We start with a helical minibinder of 65 residues, modelled against subunit IIA of a PTS sugar transporter from Peptostreptococcaceae. Every structure and outcome here is computed, and none has been checked by experiment.

The target's sequence: MDYLDIKESVRFADHIGNISSPKQYILGLFDKNHFRCIKDKAKYKDILDSMSKCIVDEGACSPTYPKDVWERESYLSTIYTNGVAIPHPIEMTGNKNIISVALIQTDIIYENRVPKIIFMISLIKGNLELHKQISKYLSKIMANKDMVDMLNKSQSYEEFMYKLKIYLGG

The starting binder: MSLLKKLFKKYKPKTTKEFLEVFKEAKEIVENSGESSSEIEEEFEDLIPADFPDYAEELREAAEQ

Structure prediction before any mutation:
Amino acid sequence: MDYLDIKESVRFADHIGNISSPKQYILGLFDKNHFRCIKDKAKYKDILDSMSKCIVDEGACSPTYPKDVWERESYLSTIYTNGVAIPHPIEMTGNKNIISVALIQTDIIYENRVPKIIFMISLIKGNLELHKQISKYLSKIMANKDMVDMLNKSQSYEEFMYKLKIYLGG
Amino acid sequence: MSLLKKLFKKYKPKTTKEFLEVFKEAKEIVENSGESSSEIEEEFEDLIPADFPDYAEELREAAEQ
């Protein structure tokens, strides 16, 4: 519906403070304190639980968030094409918008899937348009195995963000 | 929590076929109550790109049948 699409776009732009690119807002949701490189063997569950715990400990979402992420995983898996994982709950409970990153730089297998990059998402409740835009940009990464491999090889938050900004910015 | 999401929690669909069966049940429940399924259909179209982006083409093709 063109009218609803226009209305949603205007509200999204107002939320980010001016009529500016949603890409710039989304890039601002990444944070070095929610970034890690996984170099040692670990269970996928332990990685997700650790990332979830960091978000809960910051007071950024409901204490049920880790359980809700696993409930969502129990449907159609959130480990997607080329090893891009986007763990998230089916219902967002956040009081701020966060994208938490883990680069899996070791061989980890979960239910016949091989996660390489985790983009864990916690959003303010009811922000469906932002969720759609985040998934849209991350889908571009999913579609490009060379991009996934290039991002996965990053050794710091700054290197990861530099590469990400070039790809999503351009 | 929407009816569609409650049914996902109940059935825990693990395949695109099972996912679409849940969607069809949600529409049937609403229609049997005498209401339009348009809100369920709109939610489905919004949910795919947000929560299920990797499955989008398969889900949309199957829903057309």
């Amino acid at each position: 519906m063109d009218y609803l699409d226009i209305k949603e776009s205007v509200r999204f732009a107002d939320h980010i403070g001016n009529i500016s690119s949603p890409k710039q807002y989304i890039l601002g949701l990444f944070d070095k304190n929610h970034f890690r490189c996984i170099k040692d063997k670990a269970k996928y569950k332990d990685i997700l639980d650790s990332m979830s715990k960091c978000i809960v400990d910051e007071g950024a979402c409901s204490p049920t968030y880790p359980k809700d992420v696993w409930e969502r995983e129990s449907y159609l898996s959130t480990i997607y094409t080329n090893g891009v994982a986007i763990p998230h709950p089916i219902e967002m409970t956040g009081n701020k918008n966060i994208i938490s990153v883990a680069l899996i730089q070791t061989d980890i297998i979960y239910e016949n899937r091989v996660p390489k990059i985790i983009f864990m998402i916690s959003l303010i409740k009811g922000n469906l348009e932002l969720h759609k835009q985040i998934s849209k940009y991350l889908s571009k990464i999913m579609a490009n195995k060379d991009m996934v491999d290039m991002l996965n090889k990053s050794q710091s938050y700054e290197e990861f963000m530099y590469k990400l900004k070039i790809y999503l910015g351009g | 929590m929407s009816l569609l999401k409650k049914l996902f929690k109940k059935y825990k669909p693990k395949t695109t076929k099972e996912f679409l069966e849940v969607f069809k049940e949600a529409k049937e429940i609403v229609e049997n109550s005498g209401e339009s399924s348009s809100e369920i259909e709109e939610e489905f179209e919004d949910l795919i790109p947000a929560d299920f982006p990797d499955y989008a083409e398969e889900l949309r093709e199957a829903a057309e049948q």

The binder sits on the target in two main places. Its first helix and the following loop, from Lys5 to Lys14, lie against the target's Glu71, Ser74, Tyr75, Leu76, Ile90 and Glu91. Its third helix and the loop beyond, from Asp46 to Tyr55, reach the target's Arg72, Leu76, Tyr80, Thr81 and His88, along with the helix carrying Leu128, His131, Lys132 and Ser135. Every swap we look at is made in the binder.

The first mutant, D51N, is predicted to strengthen binding. At the end of the third helix, Asp51 hydrogen-bonds through its backbone to the target's Arg72 and Tyr80, and also bonds to His88. Asn51 engages all three through its backbone and adds packing on the target's Ile90, while the binder's Lys14 settles against Ser74. A neutral amide is probably easier to bury beside a hydrophobic residue than a charged carboxylate. This becomes the best design so far.

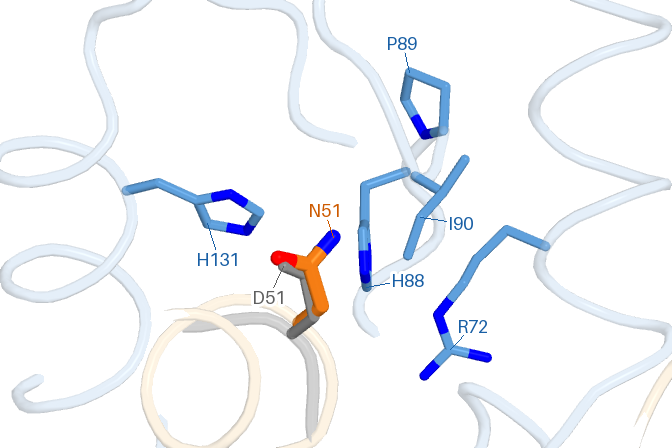
D51N among the target's Arg72, His88, Ile90 and His131, with the old side chain gray, the new one orange and target residues blue. Throughout, dashed lines are the polar contacts of just the one model drawn; some don't hold up in repeat predictions, and the text doesn't count them.

With T16I, computed binding stays about level. Thr16, in the second helix, rests on the target's Leu76, whereas Ile16 meets Ile90, with the binder in a different pose. One hydrophobic contact seems to be traded for another, and we keep threonine.

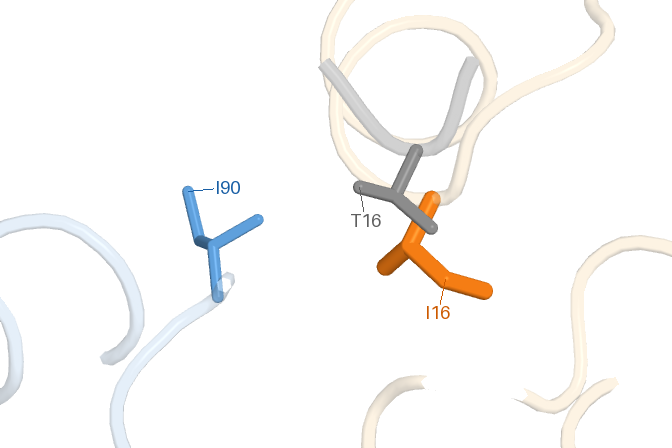
T16I beside the target's Ile90, with the old binder laid onto the new pose.

Combining P13Q, P53M and D54L sends computed binding sharply down. All three are loop positions. Pro13 makes a backbone-to-backbone hydrogen bond with the target's Leu76, Pro53 lies on Tyr80 and Ser135, and Asp54 touches Tyr80 and bonds twice to Thr81. The mutant has no reliable placement on the target. Losing two rigid prolines may loosen the loops, and leucine cannot make side-chain hydrogen bonds, but we cannot separate these effects. The swaps are dropped.

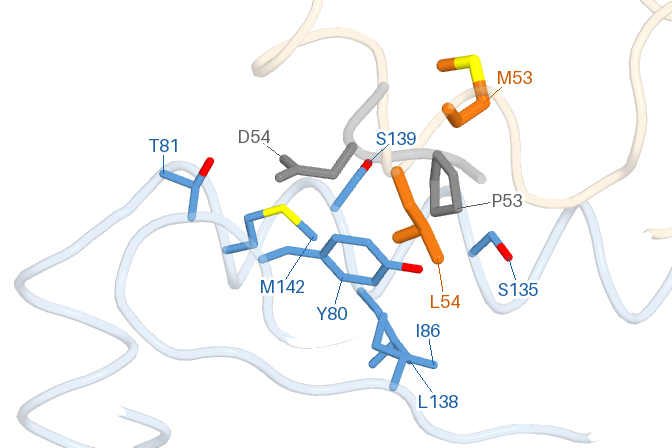
D54L and P53M near the target's Tyr80, Thr81, Ser135 and Met142.

Next come K12R, F44Y and N51M together, and computed binding goes up. Met51 keeps the backbone bonds to the target's Arg72 and Tyr80, gives up the one to His88, and packs against His88, Ile90 and His131. Arg12 stays on the target's Tyr75 without the salt bridge that Lys12 made to Glu71, though the binder's Lys9 now forms one. Position 44 has no lasting contact as either residue. A flexible, nonpolar methionine filling that recess is an appealing explanation, but no swap is tested alone. All three enter the best design so far.

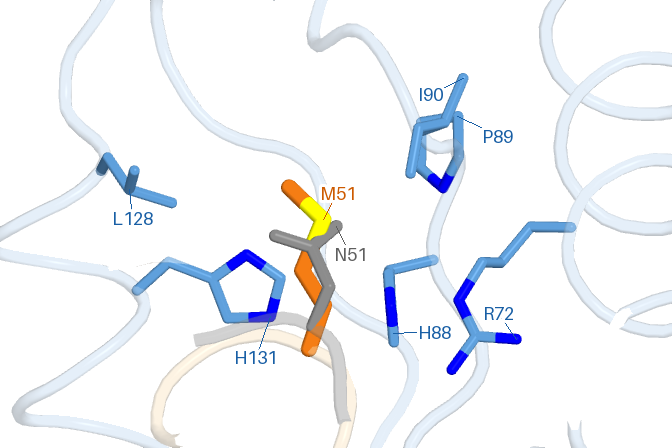
N51M surrounded by the target's Arg72, His88, Ile90, Leu128 and His131.

F52Y is predicted to weaken binding greatly. Phe52, just past the third helix, nestles against the target's Arg72, Leu76 and Ile90. Tyr52 keeps the first two and loses Ile90, and the binder's Phe8 comes off Tyr75. The added hydroxyl gains no hydrogen bond to the target, which suggests a snug site with no use for a polar tip. Phenylalanine stays.

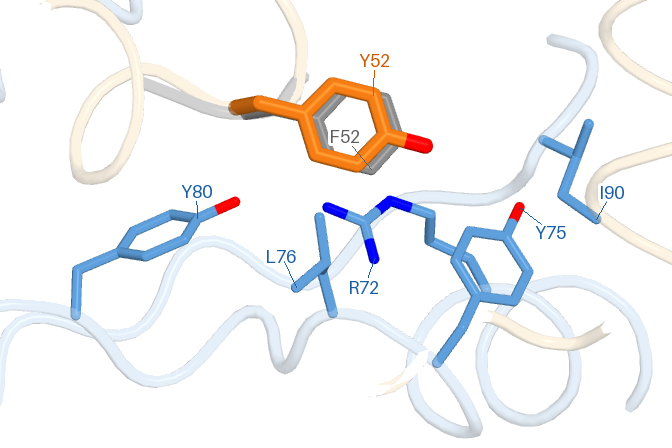
F52Y with the target's Arg72, Tyr75, Leu76, Tyr80 and Ile90.

F19V brings a large rise in computed binding. Phe19, in the second helix, packs on the target's Leu76, which the smaller valine only grazes. Meanwhile the binder's Phe8 moves from the target's Tyr75 to Ile90, and Ala50 loses touch with Leu128. These contacts do not readily explain so big a gain, although removing a bulky ring may let the helices settle more comfortably. We carry Val19 into the best design so far.

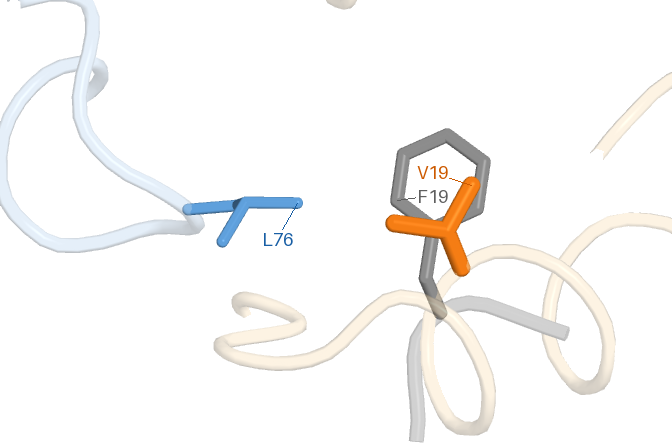
F19V next to the target's Leu76.

When we make E43K, computed binding falls steeply. This third-helix position hardly reaches the target's Leu128 with either side chain. Yet the pose shifts, and distant contacts disappear: the binder's Met1 and Lys5 lose their packing and salt bridge, respectively, with the target's Glu91, and Lys9 leaves Ile90. The charge reversal may act indirectly, since nothing local accounts for the drop. We keep Glu43.

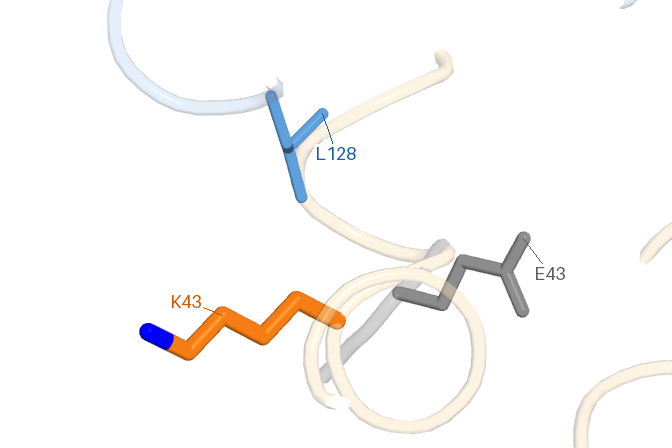
E43K near the target's Leu128.

M51Y is also expected to weaken binding by a wide margin. Where methionine touches the target's His88, Ile90 and His131, tyrosine retains only Ile90. It keeps the backbone bond to Arg72 but loses the one to Tyr80. This site has accepted aspartate, asparagine and methionine, so a broad, rigid ring is probably the wrong shape for it. Met51 remains.

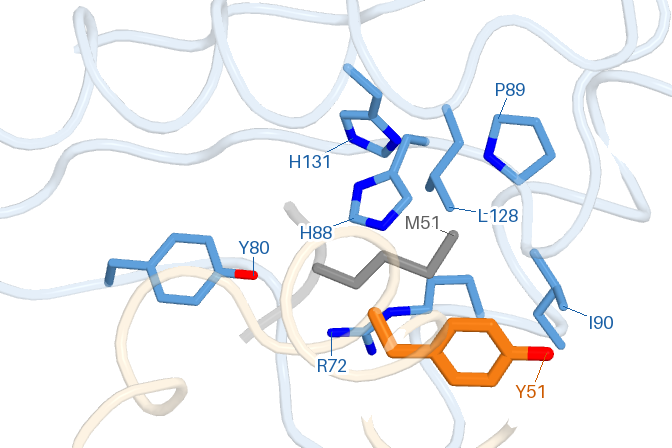
M51Y amid the target's Arg72, Tyr80, His88, Ile90 and His131.

The mutant with K5M, R12Y and E43W is predicted to weaken binding. In the best design so far, Lys5 forms a salt bridge with the target's Glu91, and Arg12 now forms one with Glu71. Met5 still packs on Ile90 and Glu91, and Tyr12 on Tyr75, but neither can pair with a charge. Trp43 finds no stable partner. New packing elsewhere, including the binder's Phe8 on Tyr75, does not make up the difference. The missing salt bridges are a plausible cause, though the swaps are not separated, and none is kept.

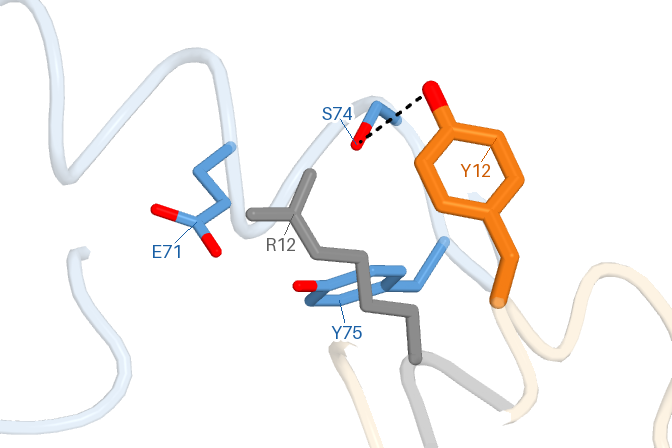
R12Y beside the target's Glu71, Ser74 and Tyr75.

D54E leaves computed binding essentially unchanged. Like aspartate, the longer glutamate lies against the target's Tyr80 and hydrogen-bonds to Thr81, although the second bond, to that residue's backbone, is gone. Either acid appears to serve, and we stay with Asp54.

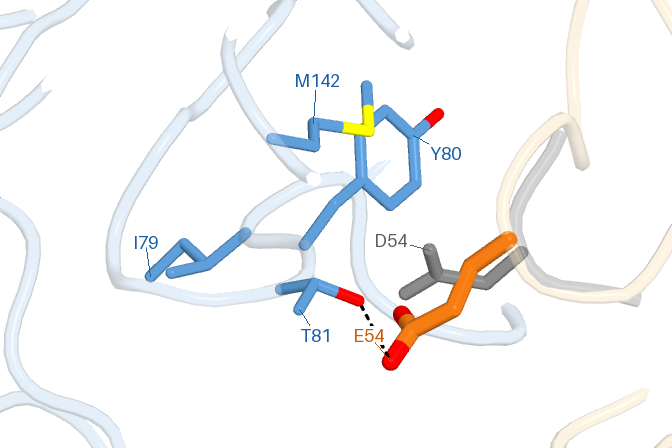
D54E with the target's Ile79, Tyr80, Thr81 and Met142.

Putting F8H, R12Y and P13V together drives computed binding far down. Beforehand, Phe8 packs on the target's Ile90, Arg12 pairs with Glu71, and Pro13 rests on Tyr75 while bonding to the backbone of Leu76. Afterwards, no dependable pose emerges. The mutant makes a hydrophobic ring more polar, removes a charge and frees the loop all at once, so no single swap can be blamed. We set it aside.

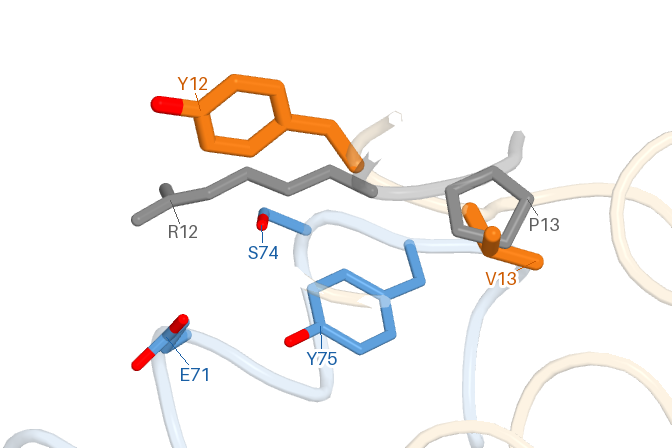
R12Y and P13V by the target's Glu71, Ser74 and Tyr75, with the mutant laid onto the earlier pose.

For M51Y, P53D and D54Y, the prediction is much weaker binding. The binder adopts another pose. Tyr51 leaves methionine's recess and touches only the target's Tyr80. Position 53 moves from Tyr80 to Glu91, and position 54 abandons Tyr80 and Thr81 for Lys125, Gly126 and Leu128. M51Y is already costly alone, so we learn little about the other two swaps. None goes forward.

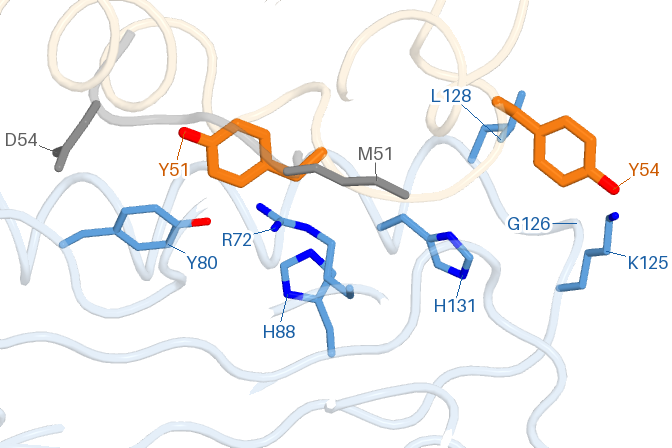
M51Y and D54Y with the target's Arg72, Tyr80, His88, Lys125, Gly126 and Leu128.

P13K, on its own, lowers computed binding drastically. Proline's packing on the target's Tyr75 and its backbone bond to Leu76 give way to a model with no trustworthy pose. Lysine could in principle make the same backbone bond, so the ring probably matters by shaping the loop and offering a compact surface to Tyr75. That also fits the mutants containing glutamine or valine here. Pro13 is retained.

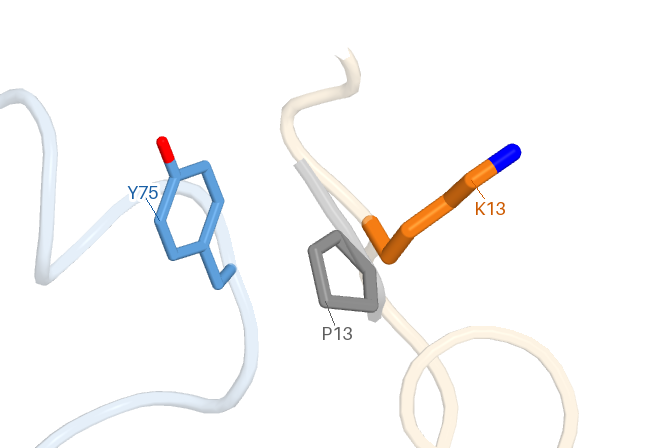
P13K against the target's Tyr75.

With F52L, computed binding drops a long way. Phe52 sits on the target's Arg72 and Leu76, but Leu52 ends up against His88, His131, Ile134 and Ser135 in a different pose. Since both tyrosine and leucine fare badly, this site seems to need a flat ring that is also entirely nonpolar. We hold on to Phe52.

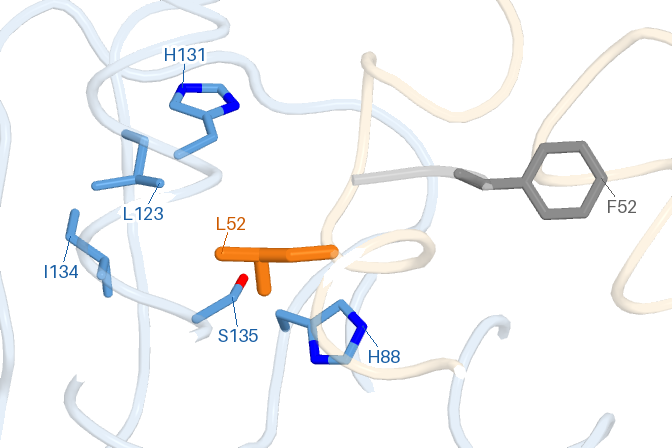
F52L near the target's His88, His131, Ile134 and Ser135, with the old binder laid onto the new pose.

The trio P13M, P49D and P53F is predicted to weaken binding severely. The prolines it removes pack on the target's Tyr75, Lys132 and Tyr80, respectively, and without them the binder cannot be placed with confidence. Losing Pro13 may be enough, as the lysine mutant suggests, so the roles of the other two remain open. All three prolines stay.

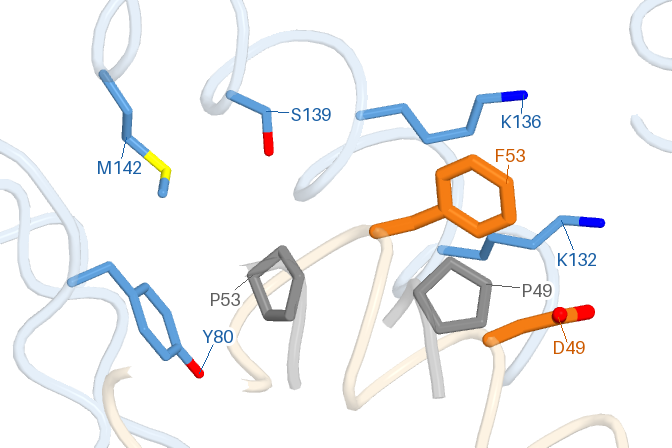
P53F and P49D near the target's Tyr80, Lys132, Ser139 and Met142, with the mutant laid onto the earlier pose.

A50M produces a large fall in computed binding. Ala50 lies against the target's His131 and Lys132, close enough for its backbone to hydrogen-bond to His131 and Ser135. Methionine adds packing on Leu128 but loses both bonds. Its neighbours suffer too, with Pro49 leaving the target's Lys132 and Met51 leaving His88. The longer side chain probably props the two helices apart, so alanine is kept.

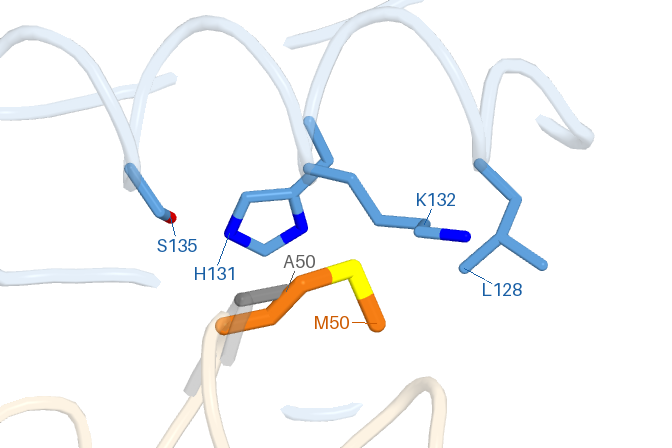
A50M facing the target's Leu128, His131, Lys132 and Ser135.

The best design overall is therefore the F19V mutant, which differs from the start by K12R, F19V, F44Y and D51M. Its interface is modelled with confidence, and it is predicted to bind far more strongly than the starting design.

Its sequence: MSLLKKLFKKYRPKTTKEVLEVFKEAKEIVENSGESSSEIEEEYEDLIPAMFPDYAEELREAAEQ

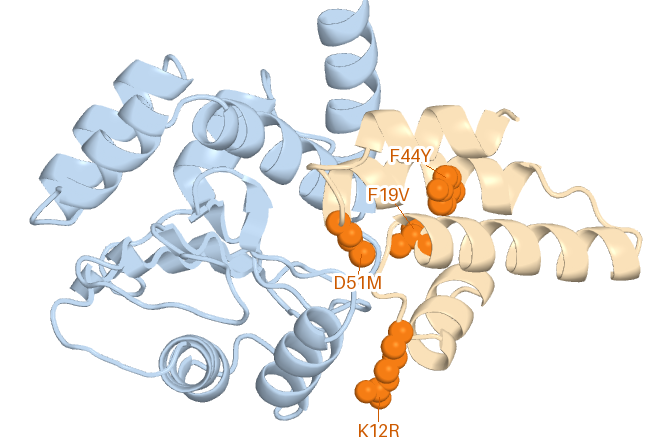
The whole final complex, with the target pale blue, the binder pale orange and the side chains that differ from the start as orange spheres.

So what does this target want? The predictions favor a closely fitted stretch from binder positions 50 to 54. That means a small alanine at 50, letting the backbone reach the target's His131 and Ser135, and a neutral, non-aromatic residue at 51, where methionine packs among His88, Ile90 and His131. It means phenylalanine at 52, against the target's Arg72 and Leu76, and either acid at 54, facing Thr81.

In the other patch, they favor proline at binder position 13, on the target's Tyr75 and Leu76, and valine over phenylalanine at 19. The evidence is less direct for positive charges at 5 and 12, opposite the target's Glu91 and Glu71, and for keeping Phe8, Pro49 and Pro53. The predictions argue against replacing Pro13, placing lysine at 43, adding bulk at 50, putting tyrosine at 51, or exchanging Phe52 even for a close relative.